A binder for this site on the polymerase beta nucleotidyltransferase domain-containing protein from Clostridia has to deal with mixed chemistry. Acidic, basic and aromatic side chains lie close together across strands, loops and helices, so covering a nonpolar patch also means accommodating the charges beside it.

Target sequence: MGKKEEKAFNFVIDKLKNDENNISIMLVGSAKCKNLADENLSINDIDLFIIRRNQISDQIREFSSYFGVDFDINYFSIESANRYIERGEKFFVKAISNPVVVFEREEVSESIIEKCKIMYDKINKNNKKEVF

Starting binder, a 77-residue miniprotein: GREEKIATVKALILIVQKILNDEYFERSELEEMIKRSSSGKEKEKLRAQVETVSAAIDVHEGIYITLHKILAQLEAQ

Co-folded model of the target and the binder:
Amino acid sequence: MGKKEEKAFNFVIDKLKNDENNISIMLVGSAKCKNLADENLSINDIDLFIIRRNQISDQIREFSSYFGVDFDINYFSIESANRYIERGEKFFVKAISNPVVVFEREEVSESIIEKCKIMYDKINKNNKKEVF
Amino acid sequence: GREEKIATVKALILIVQKILNDEYFERSELEEMIKRSSSGKEKEKLRAQVETVSAAIDVHEGIYITLHKILAQLEAQ
């Protein structure tokens, strides 16, 4: 993650943390694997998944830009996250199977992540392949 | 009427959201395949697929944003 990306990331995380309805902030996508000190960083968007205490819609998606850095932020409730997991929604399950938990107000992320790991393994593996 | 238009726009937003979710998953899978590949020629082929899905994502993101603007205008009437 480059210098402007780090500044933008910290700004956005601080903004999101100040909303009490946001109870978990998770970094997903290509940025989650990047070392902040990596000078050769190449990033398209910073992808965030937010778990909210209360939300009417199953998924809210926000495309925004800060300091010249693009963000793709998806918001879910605890209930809609569980629905996406139960339905095997591939984008959600893959993204949350191995995120970086940046912030959480309540210890809800571990359970959601574990459920996603289990479901992602099922999606990727036939029953026949589990023996190896 | 207005209510029918609102319902239609909401349905279209859900459709585009599903399309985007699927395209983001596909791009993520392609990117992992590139990382695991040991063949330069296979990597080139996969990168072309990433470019194709990224272009589709750009179009669908634009549509998503536009639909939300239309919805906001309809709800403000």

All structures here were modelled, and all effects on binding were predicted from those models rather than measured. At the start, the binder's first helix reached from target Gln59 to Phe91 and Lys94, while its second lay against target Phe63. Each trial altered the incumbent, meaning the best design up to that point.

The first trial, D58A, removed a carboxylate from the binder's second helix, where Asp58 had no lasting contact with the target. Predicted affinity was conserved, and the starting design remained the incumbent. Alanine made no contact either, and despite small rearrangements elsewhere, the position seemed to matter little to the interface.

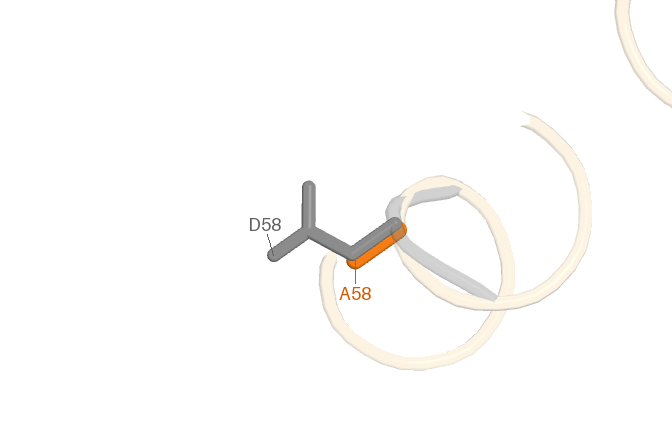
D58A, with the old side chain gray and the new one orange; target residues, blue in other close-ups, are too distant to be drawn. These views use one predicted model apiece and draw its polar contacts as dashes; a bond that most other predictions lack is treated as absent in the text.

F25Y added a hydroxyl to Phe25, a first-helix residue that rested against target Lys90, Phe91 and Lys94. The variant was predicted to perform worse than the incumbent. It could not be placed reliably on the target; perhaps the surface formed by an aromatic ring and lysine methylenes had no room for a polar tip.

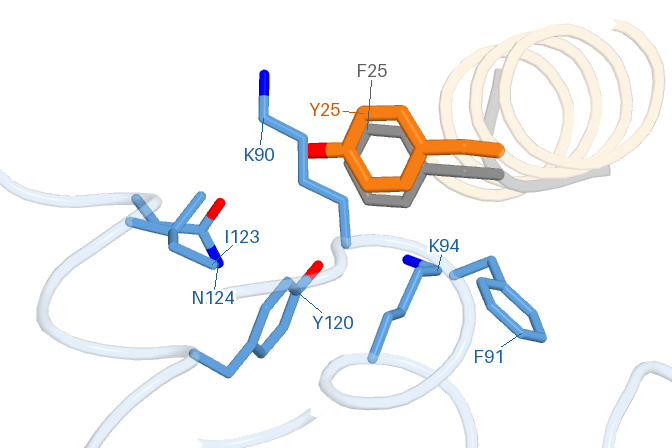
F25Y laid onto the earlier pose, with target Lys90, Phe91, Lys94 and Tyr120.

On the second helix, Y64E replaced a tyrosine that lay against target Arg61 and Phe63. This made predicted binding weaker, and no dependable pose emerged. Glutamate might in principle pair with the arginine, but it probably could not replace the broad packing face of the ring.

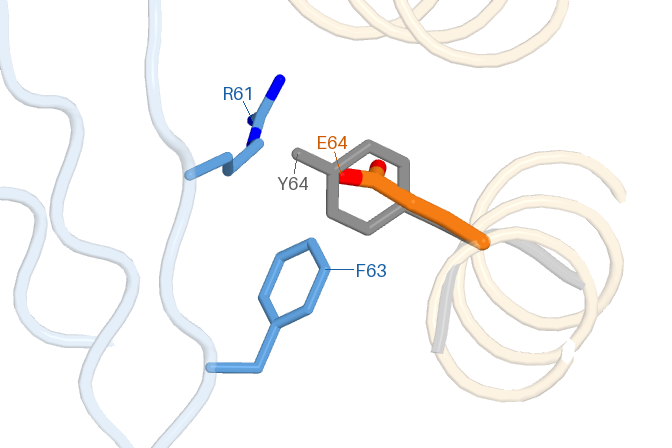
Y64E laid onto the earlier pose, beside target Arg61 and Phe63.

E29D shortened first-helix Glu29, which packed and formed a salt bridge with target Lys94 and hydrogen-bonded to target Tyr120. According to the prediction, the variant bound worse than the incumbent. Its placement was uncertain, but since the charge was unchanged, lost reach was the likely cause.

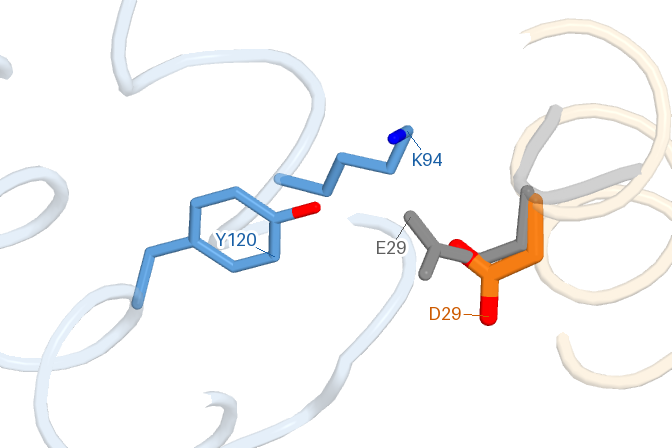
E29D overlaid on the earlier pose, with target Lys94 and Tyr120.

One turn along, E32K reversed the charge of binder Glu32, another salt-bridge partner of target Lys94. Computed affinity was compromised, and the model settled on no clear arrangement. Presumably an attraction had become a repulsion between lysines.

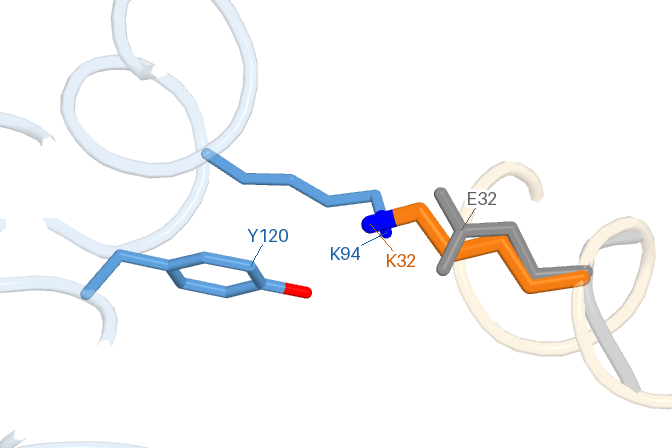
E32K overlaid on the earlier pose, near target Lys94 and Tyr120.

E32D kept the charge facing target Lys94 but took a methylene out of the side chain. This variant performed better than the incumbent in the prediction and was carried forward. Asp32 retained the salt bridge, and binder Gln17 gained a hydrogen bond to the backbone of target Gln59. A shorter acid may have held the ion pair at less cost in flexibility, though the contacts did not establish that.

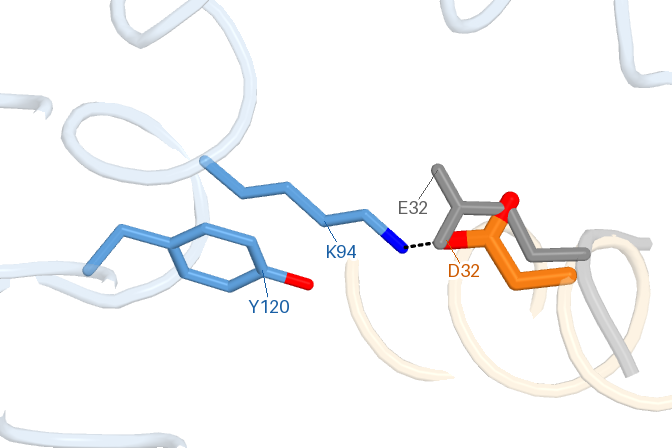
E32D with target Lys94 and Tyr120.

E61V put a small branched hydrocarbon in place of second-helix Glu61, which touched target Phe63 but sat near the like charge of target Asp72. Predicted binding was about the same, so the mutation was not kept. The binder adopted a different pose, with Val61 against target Met1 and Phe9, which made this a poor test of simply removing the charge.

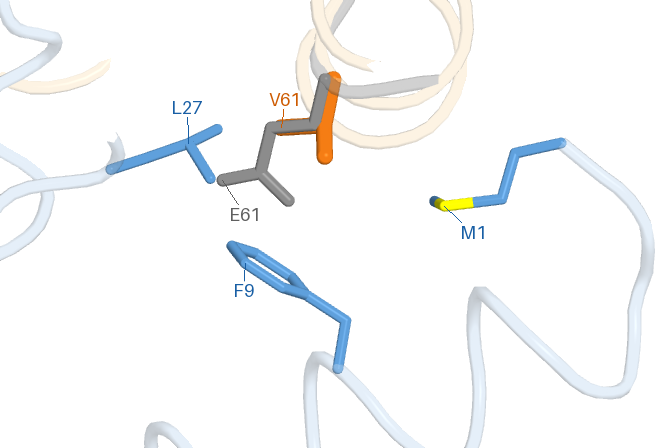
E61V with the old binder laid onto the new pose, near target Met1, Phe9 and Leu27.

F25H offered a smaller, polar ring to target Lys90, Phe91 and Lys94, the partners of binder Phe25. The variant was predicted to bind far worse than the incumbent and had no trustworthy pose. Aromaticity alone was apparently not enough at this position.

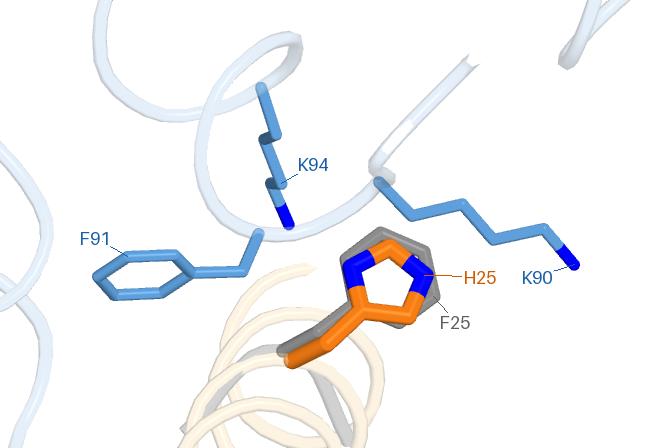
F25H laid onto the earlier pose, among target Lys90, Phe91 and Lys94.

F25E exchanged the same phenyl ring, set against target Phe91 and the flanking lysines, for an acid. Modelled affinity was compromised. The binder took up another pose, in which Glu25 had no persistent partner, suggesting that nearby positive charges could not make up for the lost nonpolar packing.

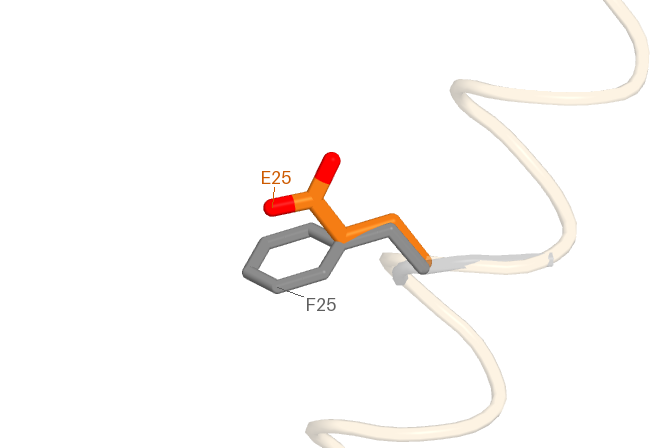
F25E with the old binder laid onto the new pose and no target residue close enough to be drawn.

E29T placed a short, neutral, branched residue where binder Glu29 reached target Lys94 and Tyr120. Its predicted performance was far worse than the incumbent's. No reliable complex was obtained, but threonine lacks both the length and the charge of glutamate and is less suited to a helix, any of which could have contributed.

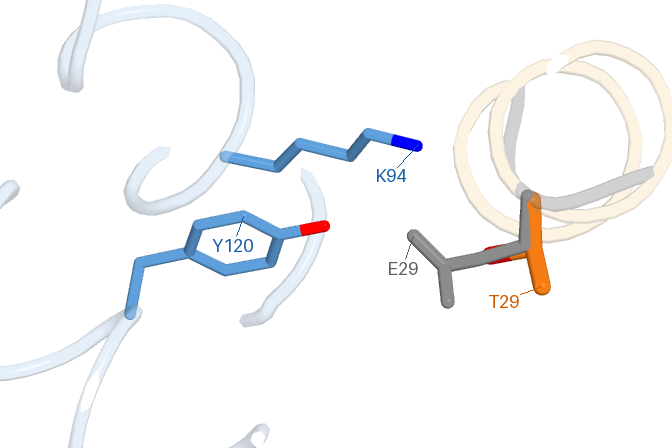
E29T superposed on the earlier pose, with target Lys94 and Tyr120.

L20I moved the branch point of first-helix Leu20, which only grazed target Arg61 and Phe63. The mutation made predicted binding stronger and joined E32D in the incumbent. Ile20 now packed against Arg61, although binder Gln17 lost its hydrogen bond to the target backbone. With size and hydrophobicity essentially unchanged, the gain probably came from shape.

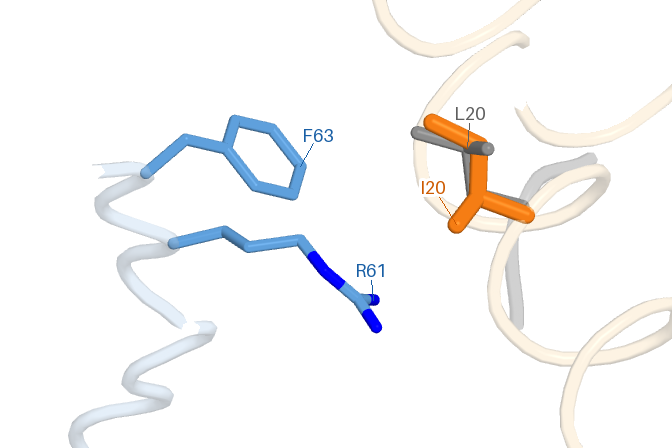
L20I beside target Arg61 and Phe63.

F25N substituted a small amide for the binder ring that covered target Lys90, Phe91 and Lys94. The prediction had it binding far worse than the incumbent, with its position unresolved. As with the other replacements here, added polarity and altered shape seemed a poor match for the patch.

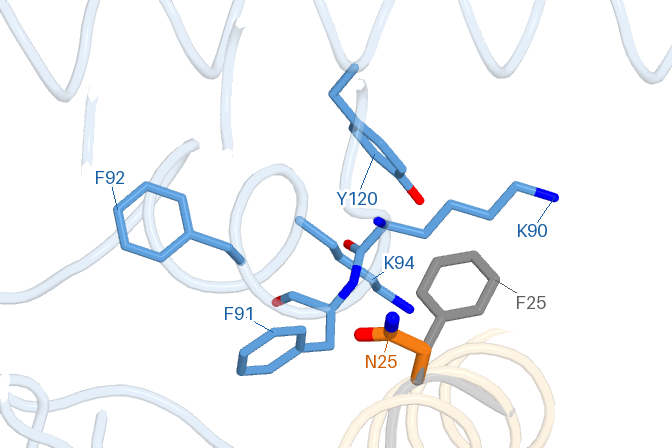
F25N superposed on the earlier pose, with target Lys90, Phe91, Phe92, Lys94 and Tyr120.

Q17M swapped an amide for a thioether at first-helix Gln17, which leaned on target Gln59. Predicted affinity was severely compromised, and no convincing pose was found. The incumbent's packing contact alone did not explain so large an effect, though the hydrogen bond Gln17 made in some earlier models hinted that its polar end mattered.

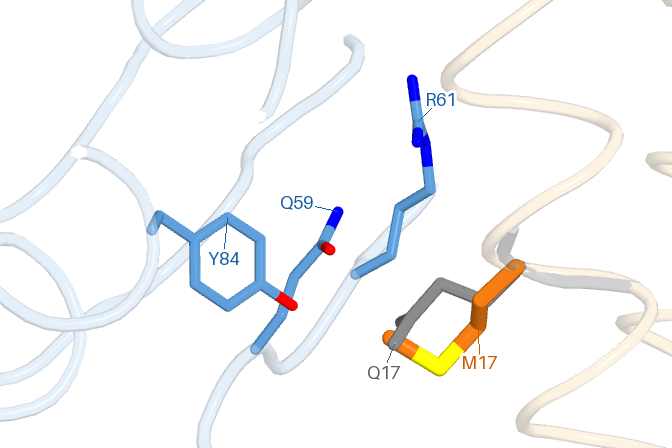
Q17M laid onto the earlier pose, with target Gln59, Arg61 and Tyr84.

D32I replaced the binder aspartate paired with target Lys94 by a branched hydrocarbon. In the computation, this variant performed far worse than the incumbent. Ile32 scarcely reached the lysine, and the pose shifted. Binder Glu61 no longer lay close to target Asp45, but any relief there was apparently outweighed by the missing salt bridge.

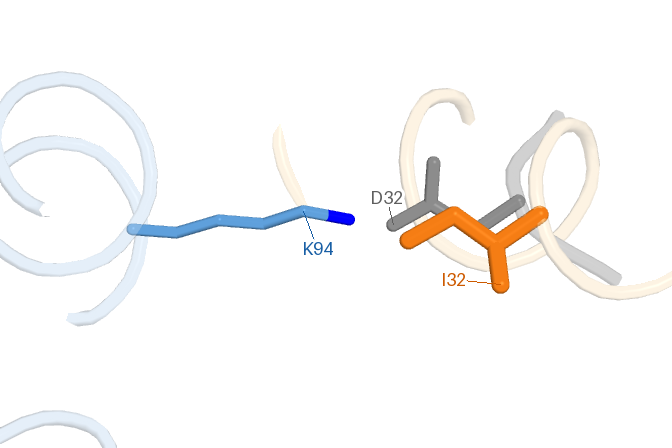
D32I next to target Lys94.

N21H introduced an imidazole at first-helix Asn21, which hydrogen-bonded to target Gln59 and Arg61 and touched target Phe91. It made predicted binding far weaker, leaving no well-defined complex. The bulkier ring probably could not reproduce the amide's hydrogen-bond geometry in that confined spot.

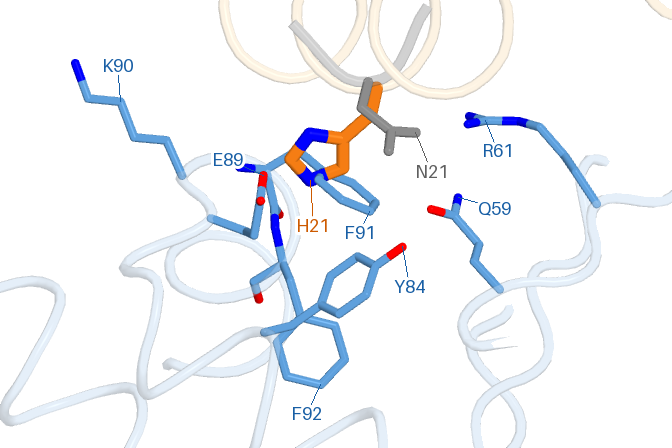
N21H laid onto the earlier pose, with target residues including Gln59, Arg61 and Phe91.

D32L put leucine in place of the binder's Asp32, the acid bridging to target Lys94. The variant was expected to bind far worse than the incumbent. Again the pose shifted, the new side chain merely brushed Lys94, and binder Glu61 drew away from target Asp45. Because leucine suits helices well, the shared result with isoleucine pointed to the loss of charge.

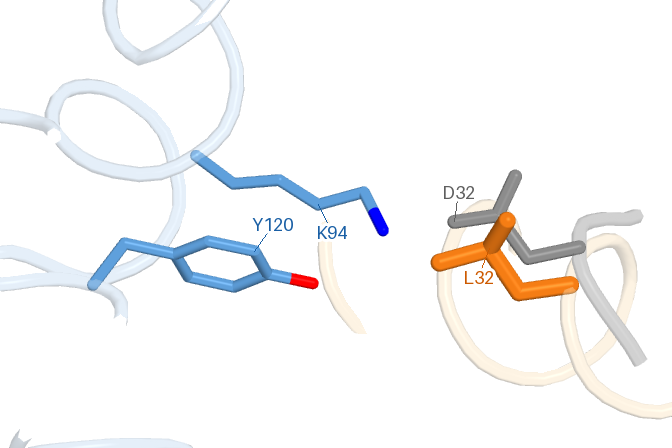
D32L with target Lys94 and Tyr120.

Y24K brought a flexible cation to the first helix, where Tyr24 packed against and hydrogen-bonded to target Asp72. Predicted affinity improved, and the mutation was kept alongside E32D and L20I. Lys24 formed salt bridges with target Asp45, Asp47 and Asp72 and lay against Phe91, while binder Gln17 regained its bond to the backbone of target Gln59. Engaging the acidic cluster seemingly more than paid for approaching the positive charge of target Arg61.

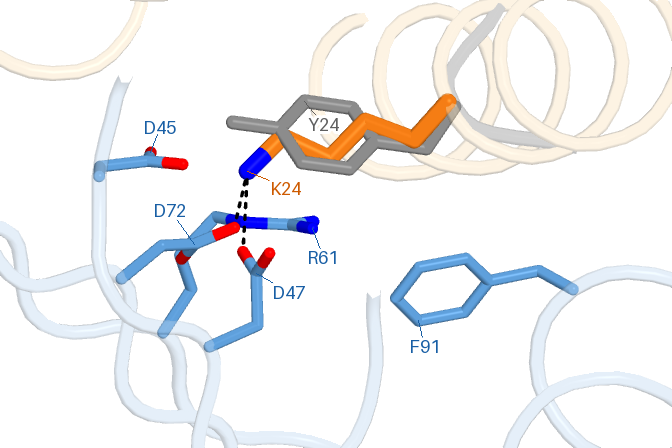
Y24K among target Asp45, Asp47, Arg61, Asp72 and Phe91.

F25Q set a longer amide where binder Phe25 met target Lys90, Phe91 and Lys94. The variant performed far worse than the incumbent in the prediction and could not be positioned with confidence. Even with more reach than asparagine, glutamine presumably could not stand in for a flat nonpolar face.

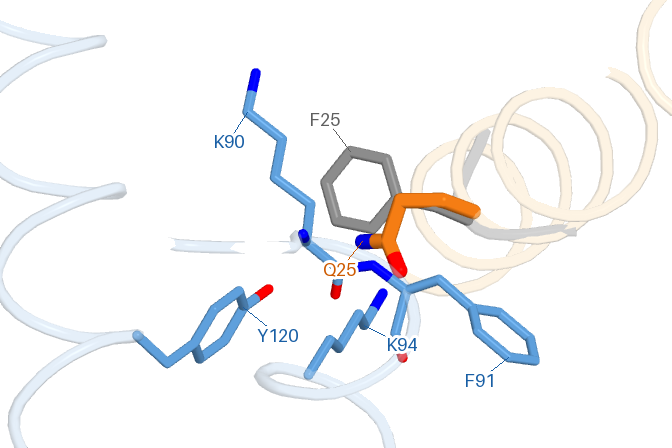
F25Q overlaid on the earlier pose, with target Lys90, Phe91, Lys94 and Tyr120.

E61K reversed the charge of binder Glu61, which rested on target Phe63 close to target Asp45 and Asp72. This made predicted binding stronger, and the variant became the incumbent. Lys61 kept the Phe63 contact, and binder Ile20 now reached that ring too. No new salt bridge appeared, so the likely benefit was relief of repulsion with the packing preserved. Valine had also removed the acid, in an earlier background, but had not stayed against Phe63.

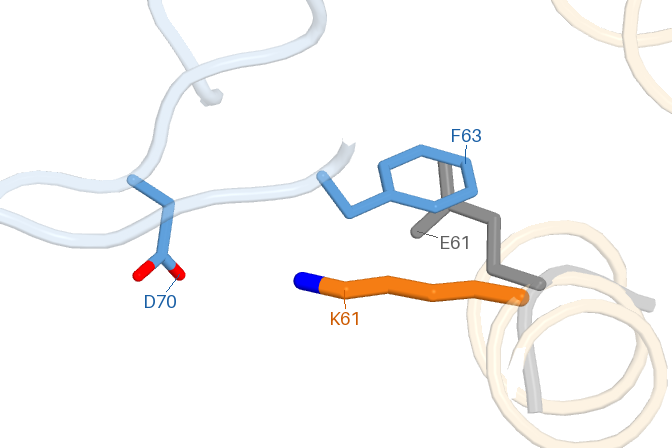
E61K with target Phe63 and Asp70.

The best design overall thus carried L20I, Y24K, E32D and E61K. It was predicted to bind far better than the start, and its interface was modelled with confidence.

Final sequence: GREEKIATVKALILIVQKIINDEKFERSELEDMIKRSSSGKEKEKLRAQVETVSAAIDVHKGIYITLHKILAQLEAQ

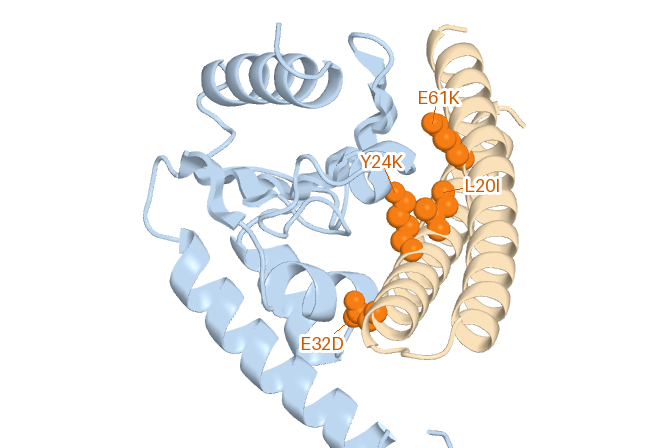
The final complex, with the target pale blue, the binder pale orange and the side chains that differ from the start as orange spheres.

Taken together, the predictions favored a binder that matched each charged region of the target separately. Facing the cluster of target Asp45, Asp47 and Asp72, they preferred lysine at binder position 24, and lysine over glutamate at 61, where the side chain also lay on target Phe63. Facing target Lys94, they preferred acids of particular lengths: glutamate at binder position 29, long enough to reach target Tyr120 as well, and aspartate at 32. Shortening the former, or making the latter hydrophobic or positive, was disfavored.

Around those charges, the predictions favored close packing and well-placed amides. Binder position 25 did best as phenylalanine against target Lys90, Phe91 and Lys94, and every more polar replacement tried, even tyrosine, lost ground. Target Arg61 and Phe63 were best served by isoleucine at binder position 20 and by tyrosine rather than an acid at 64. Binder Gln17 and Asn21 supplied the hydrogen bonds around target Gln59 and Arg61, and the predictions argued strongly against trading those amides for methionine and histidine, respectively.